Side-chain replacements in a minibinder against ribosomal protein S24e

This site on archaeal 30S ribosomal protein S24e sets exposed leucines among glutamate and aspartate side chains, so a binder has to cover greasy surface right beside charges that are costly to take out of water. The binder here is a helical miniprotein of 74 residues.

Target sequence: MEIIERKENTLLGRVEIFFALNHANAPTPSLSKMIEMVMKLEPGSKKDLIYIKNVNTRFGMARTNGLALIYESEEDANLEPEYIKSRHEIPEESSAEVSEGGDE

Starting binder: SPAMRAARFLHRAFRRYLRRQGVSPDQEIEDAFAVVRDRIIEQAMEKGLSEDEMERMLVAFLAEMLERARAAAQ

The predicted pose of the binder on its target:
């Protein structure tokens, strides 16, 4: 993951990272994967406060651009629309056990 | 047109608030306002917010934003 531009937006309480990914011979990375990559670029960032937006893959190219927003707090993150927040909720931490083979 | 009307209302409220605080907006403040304005308009269209509700949301954000701007300058 390459940083195209990094901006600290003090007024909005977030860091804004415009990034690019080269993924030759691989599918576009998942949202969860991109969040992990951002966490490596910004030590101390919290997974629940990272939002990935404006993801765009150029047709016929294995290059994806996007915007990562790293908020200072959940209150600041309320700036994000509900559909974005829902898309970023990763069930891994809240995934207990729902699956039982009880079919029928 | 309702979204354009809300945008004009919020812009006037934004300018009024900054003037009362004695603040001249720079590009950073203008950019932050645009983000907040669009978010407020989105909620207003979705939930049918009144002008009073929109202004309260704007003022709460501007107050926090200016507090951060003052802290950063020190």
């Amino acid at each position: 993951m390459e940083i195209i531009e990094r901006k600290e937006n003090t007024l909005l309480g977030r860091v804004e990272i415009f990034f690019a990914l080269n993924h030759a011979n691989a599918p576009t990375p998942s949202l969860s994967k991109m969040i992990e990559m951002v966490m490596k670029l910004e030590p101390g960032s919290k997974k629940d406060l990272i939002y990935i937006k404006n993801v765009n893959t150029r047709f016929g190219m294995a290059r994806t651009n996007g915007l990562a927003l790293i908020y200072e707090s959940e209150e600041d993150a309320n700036l994000e629309p509900e559909y974005i927040k829902s898309r970023h909720e990763i069930p891994e931490e809240s995934s207990a056990e729902v699956s039982e083979g009880g079919d029928e | 047109s309702p979204a354009m009307r809300a945008a004009r209302f919020l812009h006037r409220a934004f300018r009024r608030y900054l003037r009362r605080q004695g603040v001249s907006p720079d590009q950073e403040i203008e950019d932050a306002f645009a983000v907040v304005r669009d978010r407020i308009i989105e909620q207003a269209m979705e939930k049918g917010l009144s002008e009073d509700e929109m202004e309260r949301m704007l003022v709460a954000f501007l107050a926090e934003m200016l507090e951060r701007a003052r802290a950063a300058a020190q």

Every structure is a prediction, and every change in binding is a model's assessment of that structure, with nothing measured. Each trial makes replacements in the incumbent, the best binder so far.

Trial 1 combines A32L and E42D in helix 2, where A32 rests against target L11 and L12, and E42 against target P81. The pair is predicted to diminish binding. No reliable pose emerges; leucine may crowd the target or aspartate may fall short of it.

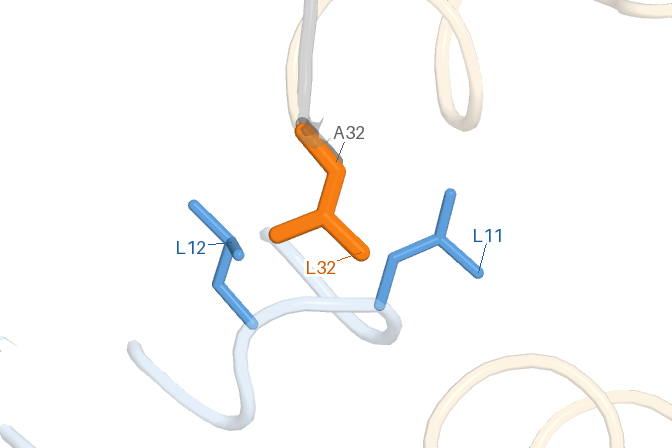
A32L laid onto the earlier pose, with the old side chain gray, the new one orange and target L11 and L12 blue. Here and below, any dashes link polar atoms that lie close in one sampled model; a bond that most other predictions lack is treated as absent in the text.

Trial 2 makes R68Y in helix 3, replacing an arginine that hydrogen-bonds to the target's L11 backbone and forms a salt bridge with its D76. The variant is inferior by the score and cannot be placed with confidence. Losing the positive charge is a likely cause.

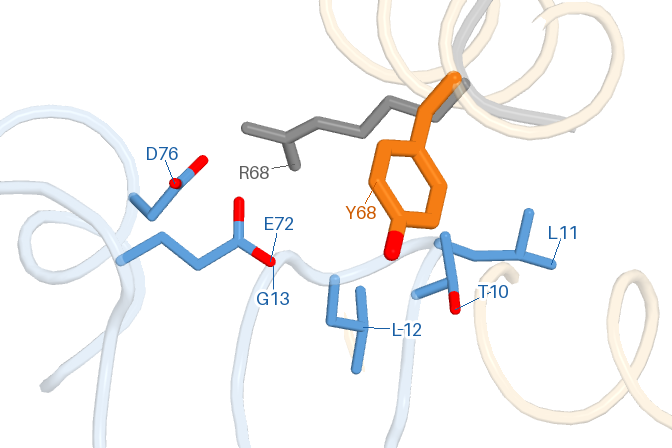
R68Y laid onto the earlier pose, near target L11, E72 and D76.

Trial 3 brings R39H and E46R to helix 2. R39 lies against target L79 and bonds to its backbone, while E46 has no lasting contact. Together they are predicted to boost binding greatly, and both are carried forward. H39 stays against L79 but bonds to the target's N78 backbone. R46 packs against target E82 in a salt bridge, and binder E42 gains packing and a backbone hydrogen bond there. Charge reversal and a reseated helix could both contribute.

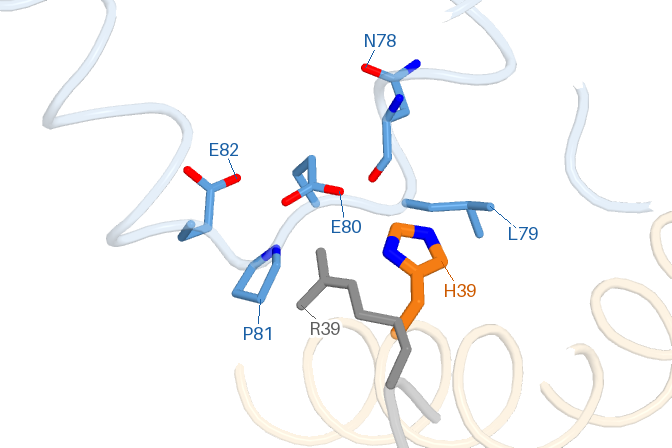
R39H with target N78, L79 and E82.

Trial 4 pairs R68H with A69Y. R68 engages target T10, L11 and D76, and A69 only grazes L11. By the score, the result is far inferior, with no dependable pose. A short, mostly neutral histidine probably cannot sustain the salt bridge, though the tyrosine may also interfere.

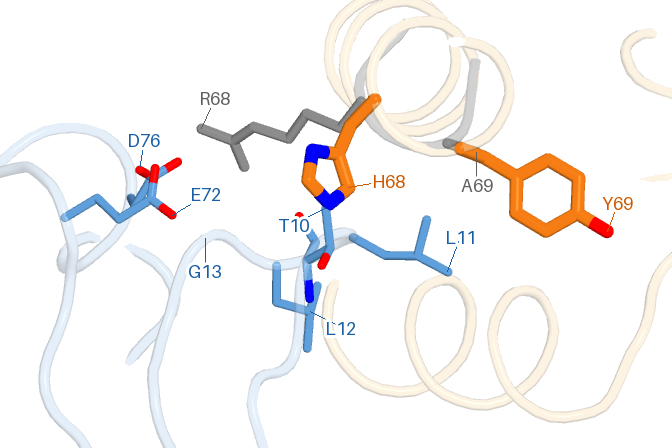
R68H and A69Y laid onto the earlier pose, near target T10, L11 and D76.

Trial 5 combines the reversion H39R with F61H in helix 3. Both outgoing residues touch target L79, and H39 also bonds to target N78. Predicted binding is sharply diminished, and the pose is uncertain. Giving up the N78 bond may matter, but the replacements cannot be separated here.

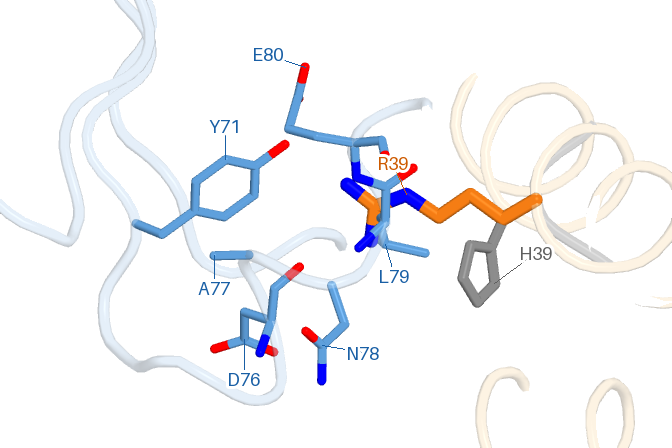
H39R laid onto the earlier pose, near target N78 and L79.

Trial 6 makes A32M alone, at the alanine facing target L11 and L12. This is predicted to diminish binding greatly. The complex has no convincing arrangement, and, taken with A32L, the result suggests too little room for a large side chain.

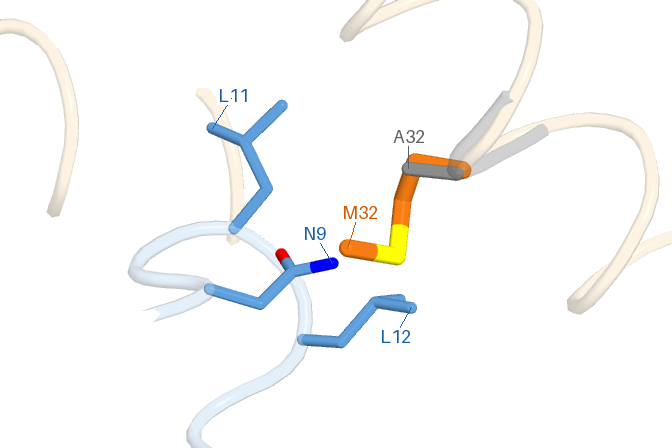
A32M laid onto the earlier pose, near target N9, L11 and L12.

In trial 7, V35M replaces a valine against target L12 and L79, and E42Y replaces the glutamate against target P81 and E82. The variant scores as far inferior and finds no trustworthy pose. Added bulk at either position could disturb the seating of helix 2.

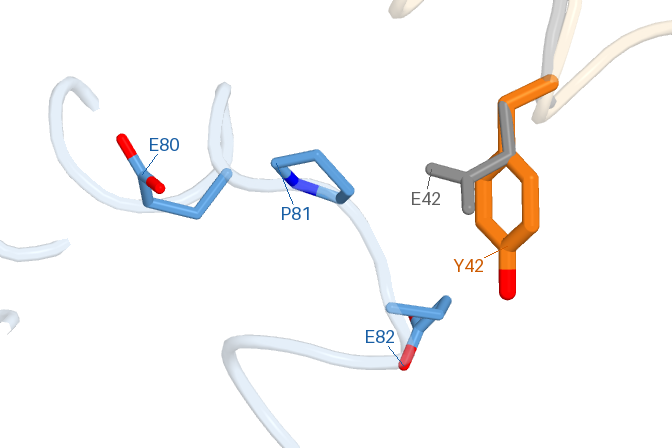
E42Y laid onto the earlier pose, near target E80, P81 and E82.

Trial 8 makes H39W and R46A, changing the partners of target N78 and L79 and of target E82, respectively. Modelled binding is much diminished. Tryptophan keeps the histidine's contacts, whereas alanine loses E82. That points toward the truncation, although the larger ring may carry its own cost.

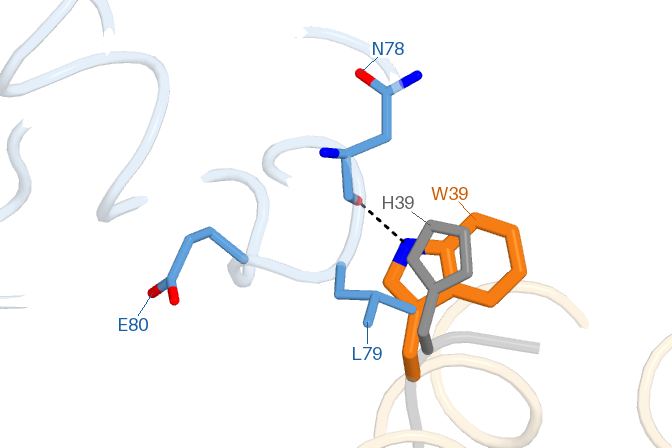
H39W with target N78, L79 and E80.

Trial 9 is M65H, at a helix 3 methionine lying against target L11. It proves far inferior by the score. No pose is well defined, but a polar ring is plausibly a poor cover for leucine.

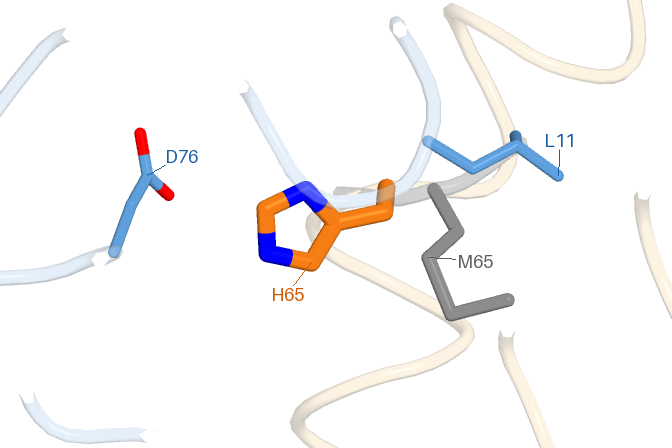
M65H with target L11 and D76.

Trial 10 makes E64K, at a helix 3 glutamate with no persistent target contact. The replacement is predicted to boost binding and joins the incumbent. K64 forms salt bridges with target E75 and D76, while binder R68 trades its bond to the target's L11 backbone for a salt bridge with E72. The gain probably comes from matching this acidic patch with positive charge.

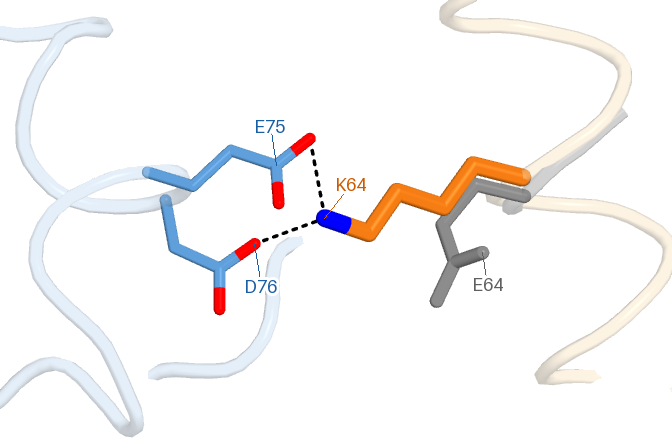
E64K with target E75 and D76.

Trial 11 combines I29Q and R68I. I29 brushes target L11, and R68 lies against target T10 while pairing with E72 and D76. The combination is predicted to diminish binding severely, and leaves the pose unresolved. Isoleucine cannot form salt bridges, which fits the other losses at position 68, though glutamine may share the blame.

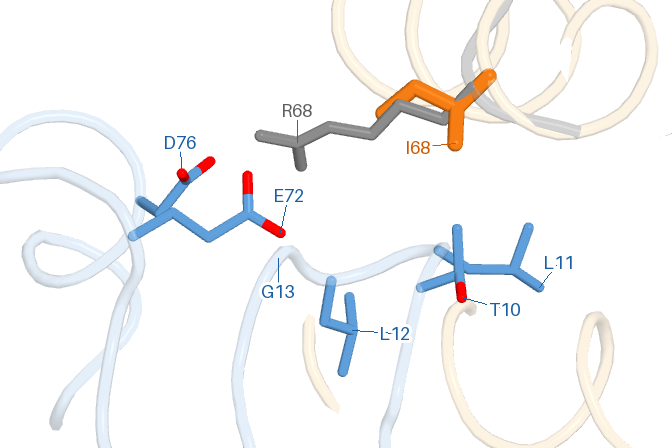
R68I laid onto the earlier pose, near target T10, E72 and D76.

Trial 12 makes H39N, opposite target N78 and L79, and M65F, opposite target L11. The score ranks it far inferior. F65 reaches both L11 and L12 of the target, but N39 lacks the N78 bond, binder E42 loses its bond to target E82, and binder R46 shifts its packing to target Y83. The extra nonpolar contact apparently does not repay those changes.

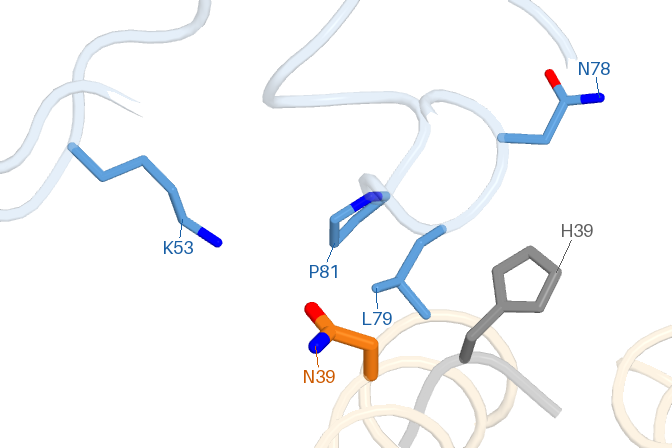
H39N with target N78, L79 and P81.

Trial 13 pairs V36I with E42A. V36 scarcely reaches target L12 and L79, while E42 lies along target P81 and E82, bonding to the latter's backbone. Predicted binding is greatly diminished. I36 settles against L12, but A42 loses contact and binder R46 no longer packs against E82. The glutamate's contacts seem to outweigh its closeness to another acid.

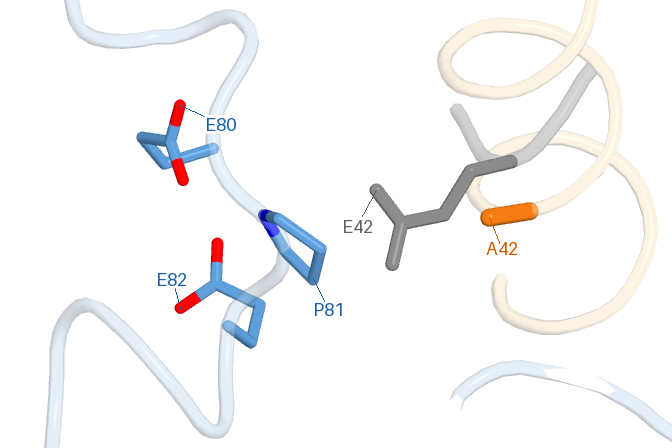
E42A with target E80, P81 and E82.

Trial 14 introduces V35Y and M65Y, at residues touching target L12 and L11, respectively. The variant is far inferior by the score. Yet Y35 hydrogen-bonds to target R14, K53 and E80, and Y65 covers both leucines. Binder R68 does lose its salt bridge with target E72, but the contacts do not readily explain so large a drop.

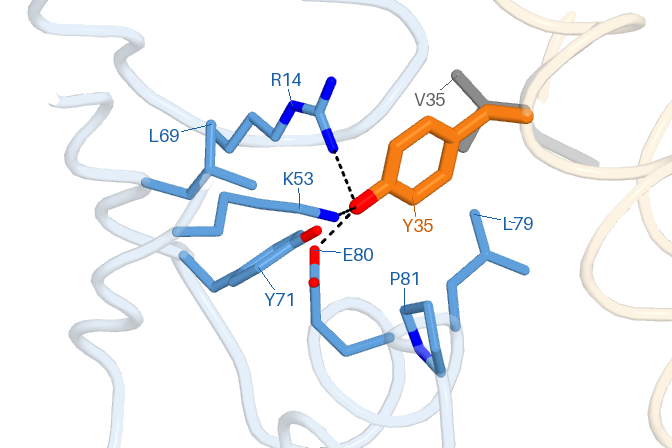
V35Y with target R14, K53, L79 and E80.

Trial 15 makes E28R, where the helix 2 glutamate leans on target L11. This is predicted to diminish binding markedly. Arginine only skims target T10 and L11, so lost packing may contribute, although the size of the effect remains unexplained.

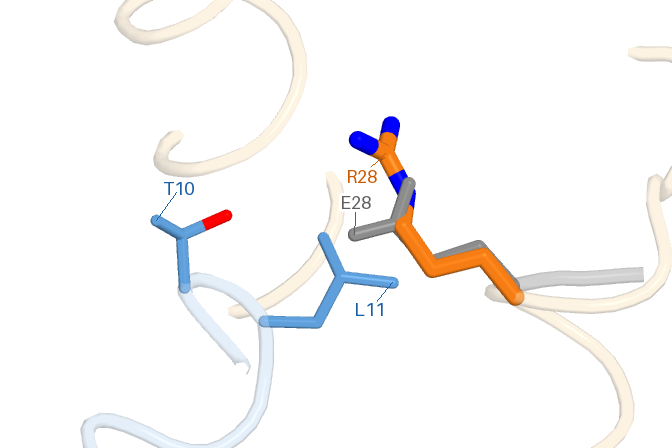
E28R with target T10 and L11.

Trial 16 combines I41V, at a position without stable target contact, and F61H, against target L79. The variant is superior by the score and becomes the incumbent. H61 still touches L79 and V41 stays clear, so the contacts offer no explanation. Histidine is evidently tolerated here, which casts suspicion on H39R in trial 5.

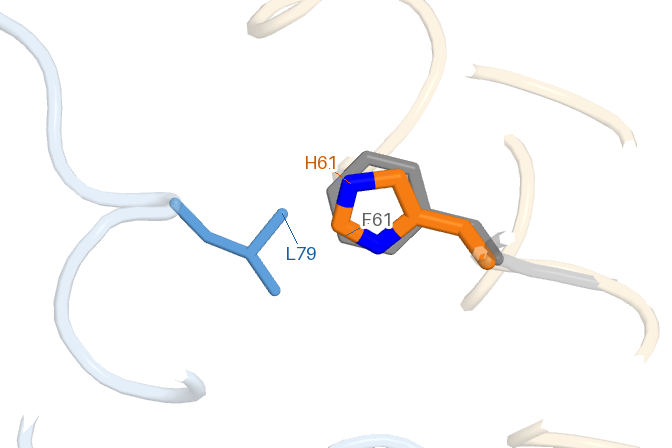
F61H with target L79.

Trial 17 makes H11M in the binder's helix 1, where histidine has no regular target partner, and I29L, against target L11. Predicted binding is essentially unchanged, and the incumbent stays. M11 gains no steady contact and L29 keeps the packing, as suits a conservative exchange.

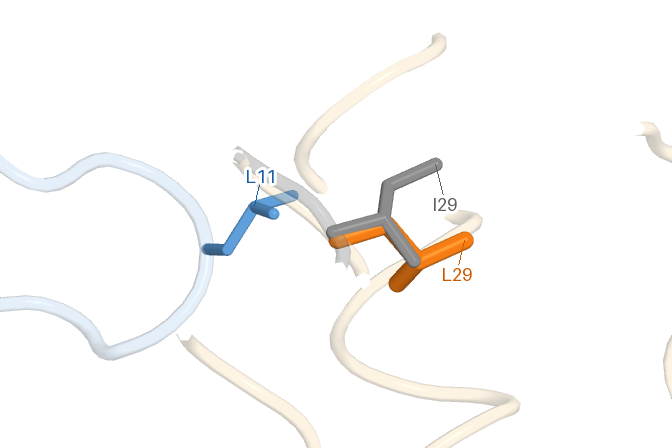
I29L with target L11.

Trial 18 pairs A32G, facing target L11 and L12, with R46L, whose arginine lies against target E82. The score is about level, and neither is kept. G32 and L46 make only glancing contacts, and target L11 loses binder I29 but gains binder R68, which may partly compensate.

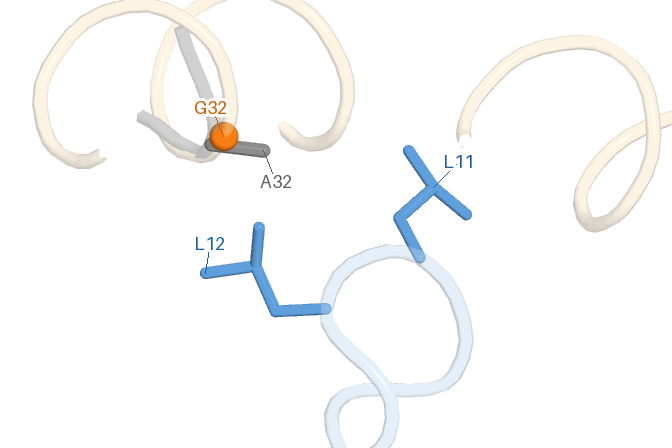
A32G with target L11 and L12.

The best design is that of trial 16, carrying R39H, I41V, E46R, F61H and E64K. It is far superior to the start by the score, and its interface is predicted with confidence.

Final binder: SPAMRAARFLHRAFRRYLRRQGVSPDQEIEDAFAVVRDHIVEQAMRKGLSEDEMERMLVAHLAKMLERARAAAQ

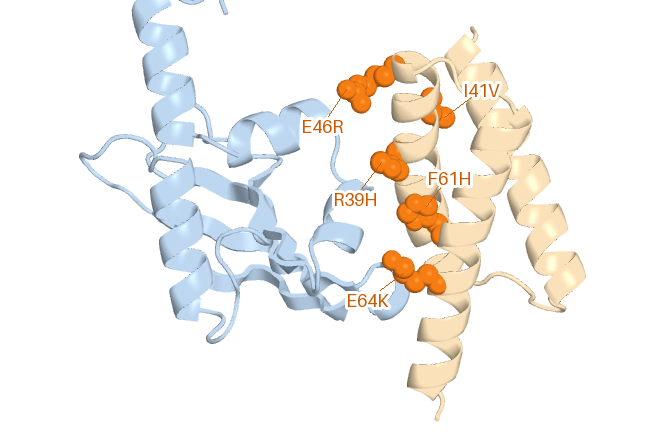
The final complex, with the target pale blue, the binder pale orange and side chains that differ from the start as orange spheres.

The predictions favor a binder that covers target L11, L12 and L79 closely without crowding them. On the binder, that means a small residue at 32, valine at 35, isoleucine or leucine at 29, methionine at 65 and glutamate at 28, with histidine or phenylalanine at 61. Along helix 2, they favor H39 and E42, which hydrogen-bond to the target backbone at N78 and E82. Arginine at 46 suits target E82, although a variant with leucine there holds level. On helix 3, they favor K64 and R68 facing target E72, E75 and D76.

The clearest things to avoid are bulk at binder position 32, histidine at 65, arginine at 28 and loss of R68. Enlarging V35 or replacing H39 or E42 also looks unfavorable, though that evidence comes only from paired replacements.